# Side-chain substitutions in a minibinder against NrdI

The target is the protein NrdI from the Terrabacteria group.

Target sequence: MHSNVKKVTDKDVIKPVGIPFVVYFSSISNNTHRFIQKLEIENIRIPYELDQSISVNRDYVLVTPTYSGGGEYVEGAVPKQVIKFLNNKENRSFCRGVISSGNTNFGDTFGIAGPIISKKLNVPFLYQFELLGTQHDVSQIKQILFRFWEDGNNERK

Starting minibinder: QKTDREQAREVIRELRELFRNWRKYPVSQLPEVMRRAAELYAQIFLLVGFDEDMLDEFFEITDEFNEFMRAVSEVIREAAAQ

Computed backbone of the complex, before any changes:
Amino acid sequence: MHSNVKKVTDKDVIKPVGIPFVVYFSSISNNTHRFIQKLEIENIRIPYELDQSISVNRDYVLVTPTYSGGGEYVEGAVPKQVIKFLNNKENRSFCRGVISSGNTNFGDTFGIAGPIISKKLNVPFLYQFELLGTQHDVSQIKQILFRFWEDGNNERK
Amino acid sequence: QKTDREQAREVIRELRELFRNWRKYPVSQLPEVMRRAAELYAQIFLLVGFDEDMLDEFFEITDEFNEFMRAVSEVIREAAAQ
């Protein structure tokens, strides 16, 4: 049973306009980076170094791992780099949804980054994938994102 | 009454209590201790995650939480490998 996708009521969900766009964090391992490249969707990477920053000015979906930093053992925390990115008020105002990756070996304690960011921003938690992600995950995320933008473009014009 | 910052600091104190005392729990209970710690960490994020004035404090508790999770996970793995 995969009930990881949280929905906000239609009146609460602001759907994106424009073309699909992903903002993501990836550790030094580059696992998430390599997955994002398979999507073939316009994207920008949140810097690993905390003394660097990026700004965005268009609707995006955030993709984040569910563990901190570049370590391979810590799970459940929101990466500091993502926290810094979202502390910029303009950056977070354009976030329309969250996708996370994680390791499900520890039950429901994984993936708290996705759900808690979703709750804090009041945006839908769209999808969760494990580890490096599969081609099925790529196909599902592409469908989700293209549908999300299609709906937004039709509703917000 | 209590501000989000005051509430967050109360939760930080509770979370730090777990960090100090988790070794007293049987290994069989450590997954639940981790779950409780994750719940407390999530509460802190929900209260002050976007509070720029609390960012240093939040990063500090994040580092402590990460070390706690690493240490507890290692004990669980070692016990399973017996």

All structures and outcomes described here are computed predictions, and no affinity has been measured.

## Design 1: F50D and F59L

Substituting F50D and F59L gives a design that comes out ahead of the starting sequence in the prediction. In a binder loop, Phe50 lies against the target's Leu86, Arg92, Lys120 and Leu121. Asp50 gives up the leucines but keeps the basic residues, forming a salt bridge with Lys120. On helix 3, Leu59 retains the phenylalanine's contacts with target Lys80 and Ile83. The binder's Asp51 and Leu55 also reach target Asn87, and Leu55 meets Lys84. Charge pairing may contribute, although neither substitution is isolated. Both are kept in the parent, the best design so far.

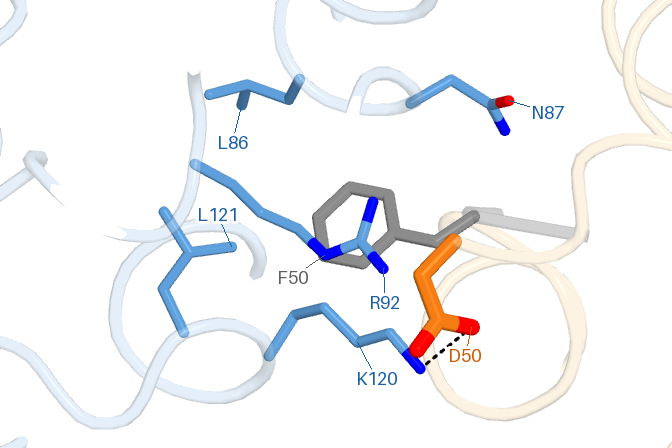
F50D, with the old side chain in gray, the new in orange, and target Leu86, Asn87, Arg92, Lys120 and Leu121 in blue. Each close-up shows one of several predicted models, with close polar atoms joined by dashes; the text goes by what most predictions agree on, which may be fewer bonds.

## Design 2: L46F and L55K

Together, L46F and L55K are expected to hurt severely, and the complex cannot be modelled reliably. In the parent, Leu46 on helix 2 rests against target Lys119 and Lys120, while Leu55 on helix 3 meets Lys84 and Asn87. Phenylalanine could crowd the first site, or lysine could be repelled by Lys84 at the second.

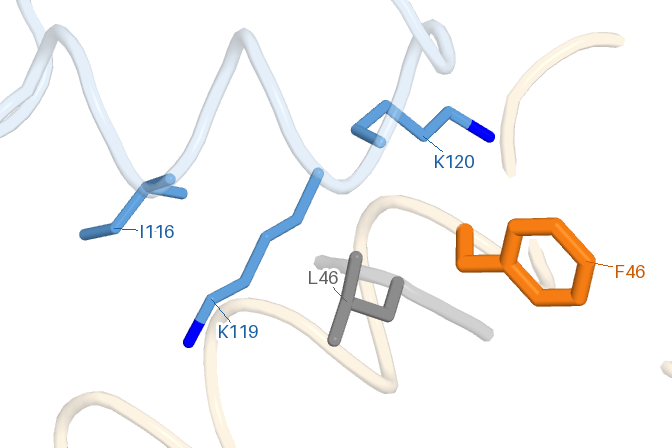
L46F beside target Ile116, Lys119 and Lys120.

## Design 3: Y41F and D51V

The combination of Y41F and D51V falls far behind in the prediction, with no dependable binding arrangement. The parent's Tyr41, on helix 2, contacts target Ala77, and its loop residue Asp51 makes a backbone hydrogen bond with Asn87. Losing the tyrosine hydroxyl may matter, or a branched valine may distort the loop.

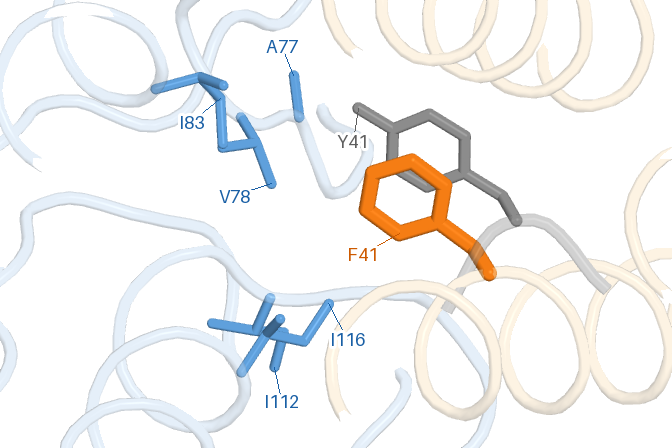
Y41F among target Ala77, Val78, Ile83, Ile112 and Ile116.

## Design 4: L55K and D63E

Pairing L55K with D63E is predicted to be strongly deleterious and leaves the binder's placement uncertain. On the parent's helix 3, Asp63 forms a salt bridge with target Lys80. Glutamate preserves the charge, but its extra methylene may spoil the geometry. Lys55 again brings a positive charge toward target Lys84, so either substitution could be responsible.

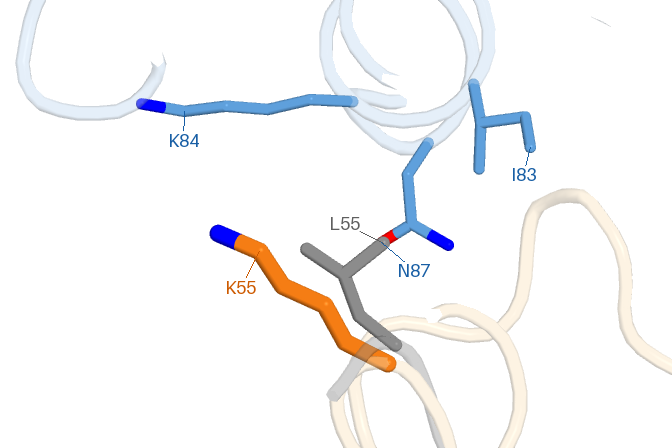
L55K, superimposed on the parent's pose, with target Ile83, Lys84 and Asn87.

## Design 5: A42V and D63E

With A42V and D63E, the design comes out well behind in the prediction, again without a trustworthy model of the complex. Ala42 on helix 2 only grazes target Ile116, and valine may not fit there. The recurrence of D63E casts suspicion on the longer acid, without separating it from its partners.

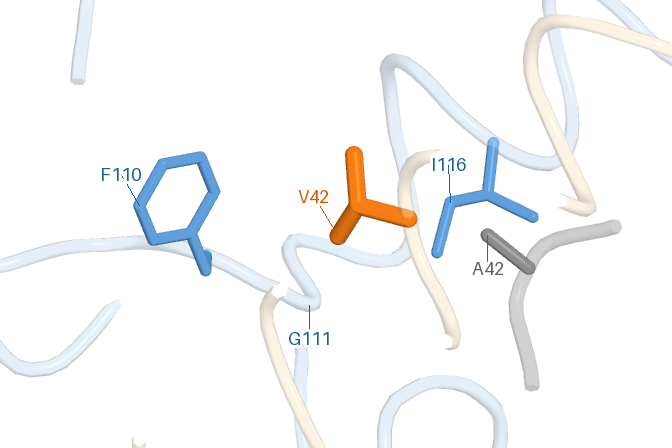
A42V near target Phe110, Gly111 and Ile116.

## Design 6: F58L

The single substitution F58L is predicted to be beneficial. On helix 3, both side chains contact target Ile83, so the gain involves no new partner. A smaller, more flexible hydrophobic group may simply fit better against the isoleucine. Leu58 is carried forward in the new parent.

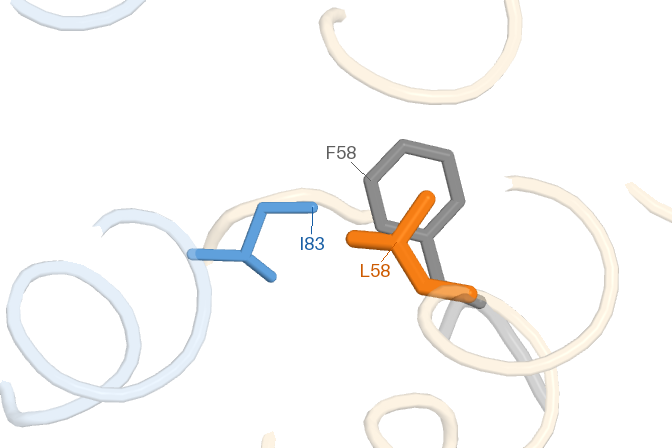
F58L next to target Ile83.

## Design 7: V11A and S73A

Introducing V11A and S73A is expected to hurt considerably. Position 11, on helix 1, has no persistent target contact with either residue. On helix 3, Ser73 brushes target Tyr73, whereas Ala73 meets Phe106. The binder moves, gaining contacts with target Ile116 and Lys89 but losing the backbone hydrogen bonds from Leu46 to target Lys120 and from Gly49 to target Asn87. Shrinking Val11 might loosen the helical bundle, though its effect is not isolated.

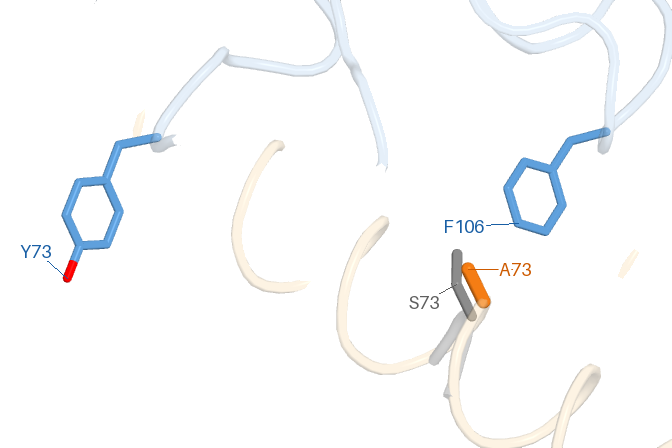
S73A with target Tyr73 and Phe106.

## Design 8: A38V

A38V is predicted to be neutral. Ala38 on helix 2 makes no regular contact, while valine reaches target Thr109 and Ile112. Meanwhile, the binder's Asn66 loses touch with target Val74. The added hydrophobic contact brings no net advantage, and the parent is retained.

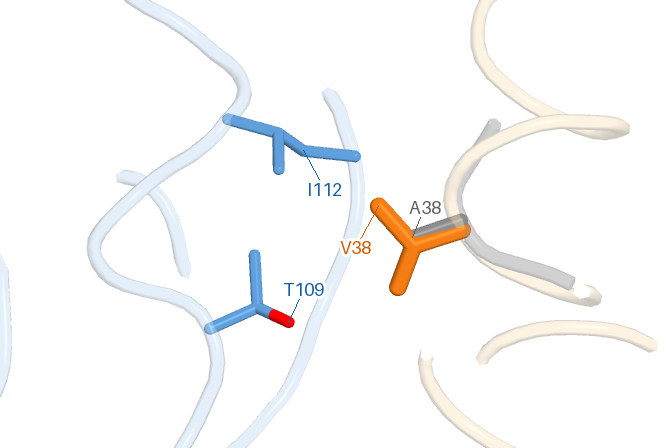
A38V beside target Thr109 and Ile112.

## Design 9: N66L

N66L comes out behind in the prediction. Asn66 on helix 3 hydrogen-bonds to target Ser68 and lies against Val74, whereas leucine contacts Tyr67 and Ala77. Leucine has no side-chain donor or acceptor, suggesting that the polar bond is worth more than the replacement contacts.

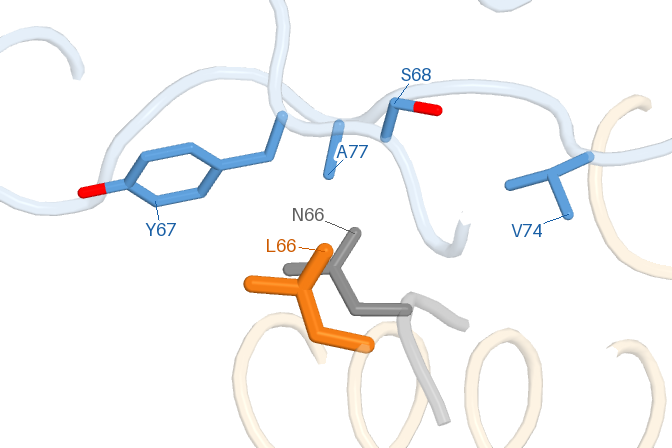
N66L among target Tyr67, Ser68, Val74 and Ala77.

## Design 10: G49V and E74R

Combining G49V and E74R leaves the prediction essentially level, and neither is adopted. In the loop, Val49 preserves the glycine's backbone hydrogen bond with target Asn87 and adds contact with Lys120. However, the binder's Ala42, Phe45 and Asn66 lose contact with target Ile116, Lys120 and Val74, respectively, which may offset the gain. Position 74, on helix 3, stays clear of the target.

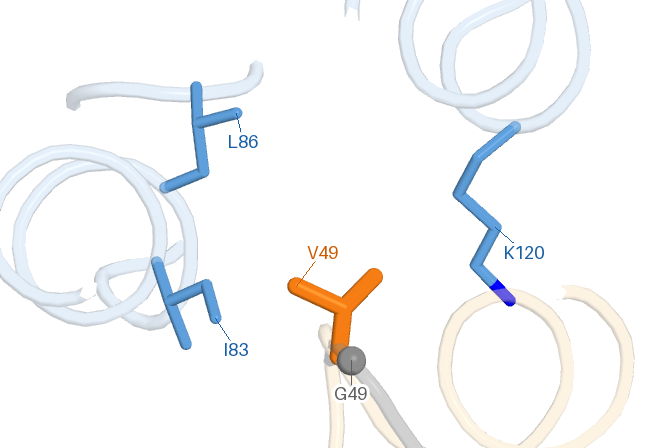
G49V near target Ile83, Leu86 and Lys120.

## Design 11: L47P and D63G

L47P with D63G is predicted to be highly deleterious. Pro47 loses the leucine's faint contact with target Lys120, and Gly63 cannot form the salt bridge with Lys80. The binder settles differently: its Asn66 engages target Gly76, Ala77 and Val78, while its Leu46 loses contact with Lys119 and the hydrogen bond to Lys120. Proline and glycine both tend to destabilize helices, so damage to helices 2 and 3 may compound the lost charge pair.

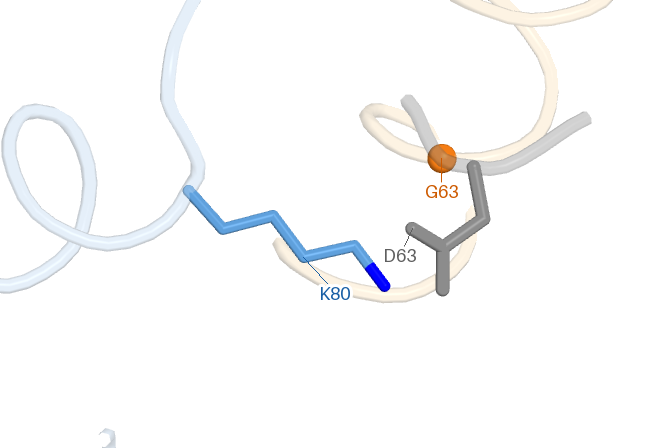
D63G opposite target Lys80.

## Design 12: E74R

On its own, E74R is expected to make little difference. Neither glutamate nor arginine at this helix 3 position engages the target consistently, which probably explains why charge reversal is tolerated. The parent is unchanged.

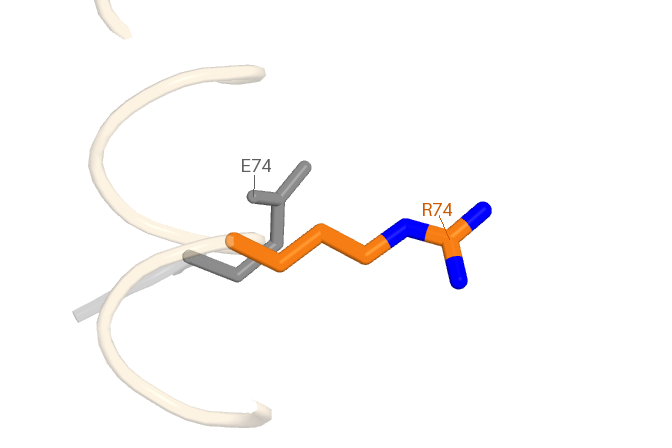
E74R, with no target residue close enough to be drawn.

## Design 13: L46S

L46S is expected to hurt. Serine keeps the backbone hydrogen bond with target Lys120 but loses the leucine's side-chain contacts with Lys119 and Lys120. Elsewhere, the binder's Tyr41 gains target Ile116 and its Asn66 loses Val74. Lysine has a long hydrocarbon stem, and serine is probably too small and polar to cover it.

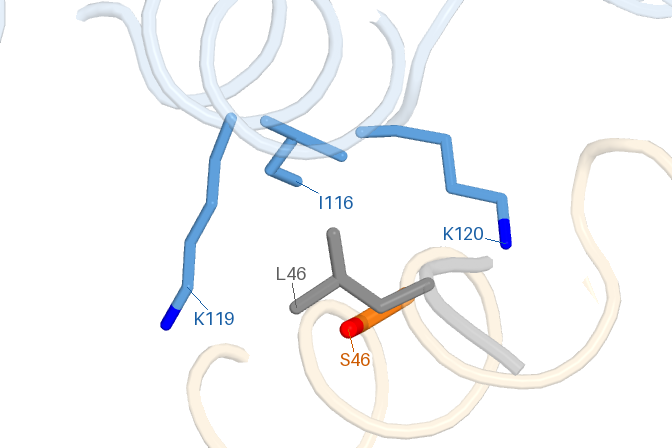
L46S with target Ile116, Lys119 and Lys120.

## Design 14: E67R

The substitution E67R is neutral in the prediction and is not retained. This helix 3 position has no lasting target contact with either charge. The binder's Asn66 again parts from target Val74, suggesting that this contact is dispensable.

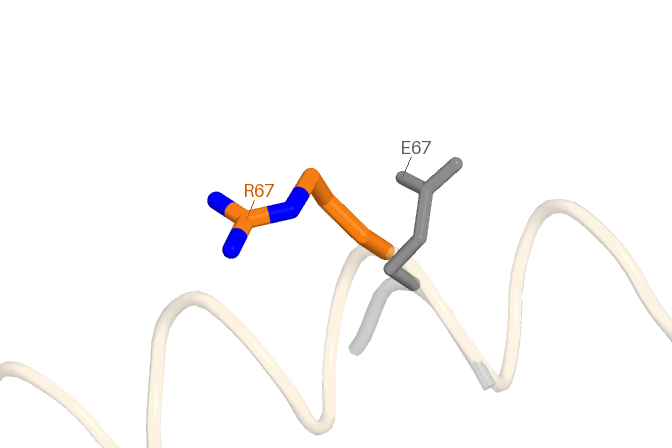
E67R, with no target residue within drawing range.

## Design 15: L55I

With L55I, the design falls behind in the prediction. Isoleucine keeps the contact with target Asn87 but loses Lys84. The two side chains are isomers, so shape is the likely cause: branching nearer the backbone may shorten the reach from helix 3.

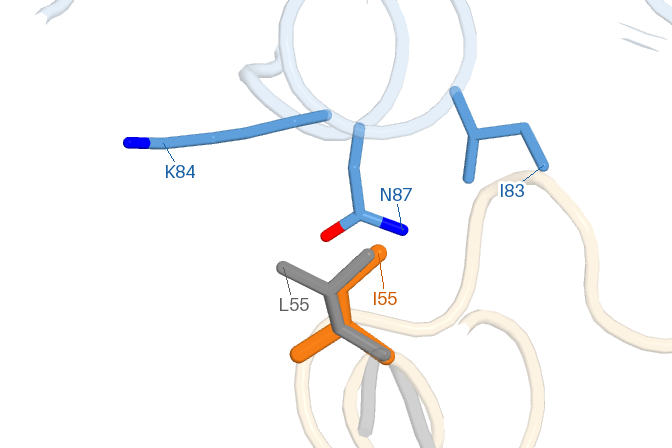
L55I beside target Ile83, Lys84 and Asn87.

## Design 16: S73N

S73N is predicted to neither help nor hurt, and the parent stands. Asparagine exchanges the serine's slight contact with target Tyr73 for one with Phe106, while the binder's Asn66 loses target Val74. Since Ala73 also reaches Phe106, that contact alone is unlikely to explain the large setback in Design 7.

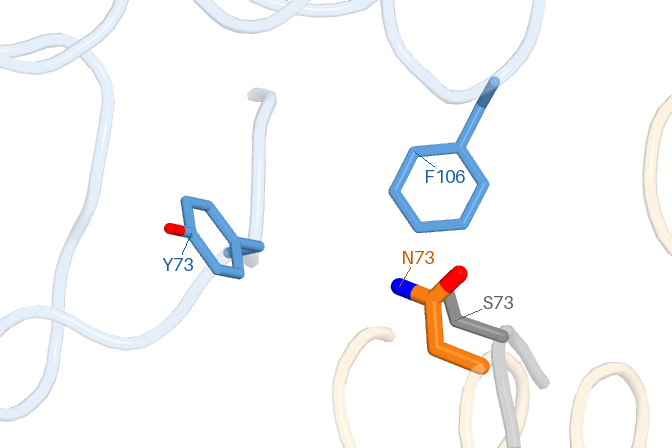
S73N with target Tyr73 and Phe106.

## The final design

The best overall is Design 6, carrying F50D, F58L and F59L. It comes out far ahead of the start in the prediction, and its interface is modelled with confidence.

Final sequence: QKTDREQAREVIRELRELFRNWRKYPVSQLPEVMRRAAELYAQIFLLVGDDEDMLDELLEITDEFNEFMRAVSEVIREAAAQ

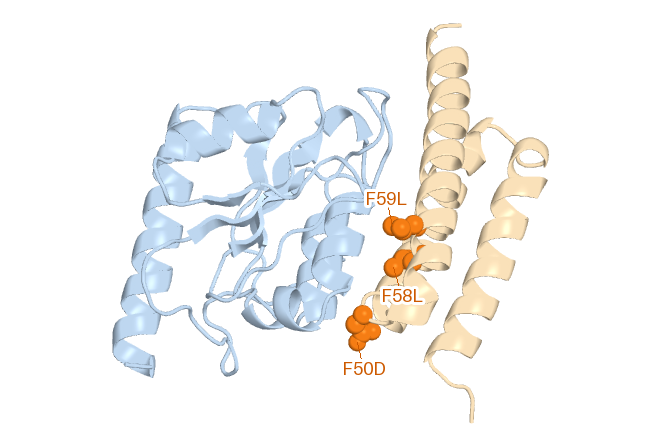
The final complex, with the target in pale blue, the binder in pale orange, and side chains that differ from the start as orange spheres.

## What the predictions favor against NrdI

The predictions favor hydrophobic side chains of suitable shape on helices 2 and 3. The binder's Phe45 covers target Ile83, Ile116, Ile117 and Lys120, while Leu58, Leu59 and Thr62 gather around Ile83. Single substitutions support leucine over serine at binder position 46, over isoleucine at 55, and over phenylalanine at 58.

Polar contacts complete the modelled interface. The binder's Asp50 and Asp63 pair with target Lys120 and Lys80, and its Arg35 with Asp108, although none is tested alone. Gly49 and Asp51 in the binder loop make backbone hydrogen bonds with target Asn87, and Asn66 is preferred to leucine opposite target Ser68.

The predictions argue against lysine at binder position 55, glutamate or glycine at 63, and proline at 47, with the caveat that each appears only in a paired substitution. The same caution applies to V11A with S73A, Y41F with D51V, L46F and A42V. Added contact at positions 38 or 73 offers no predicted gain, and positions 67 and 74 tolerate charge reversal.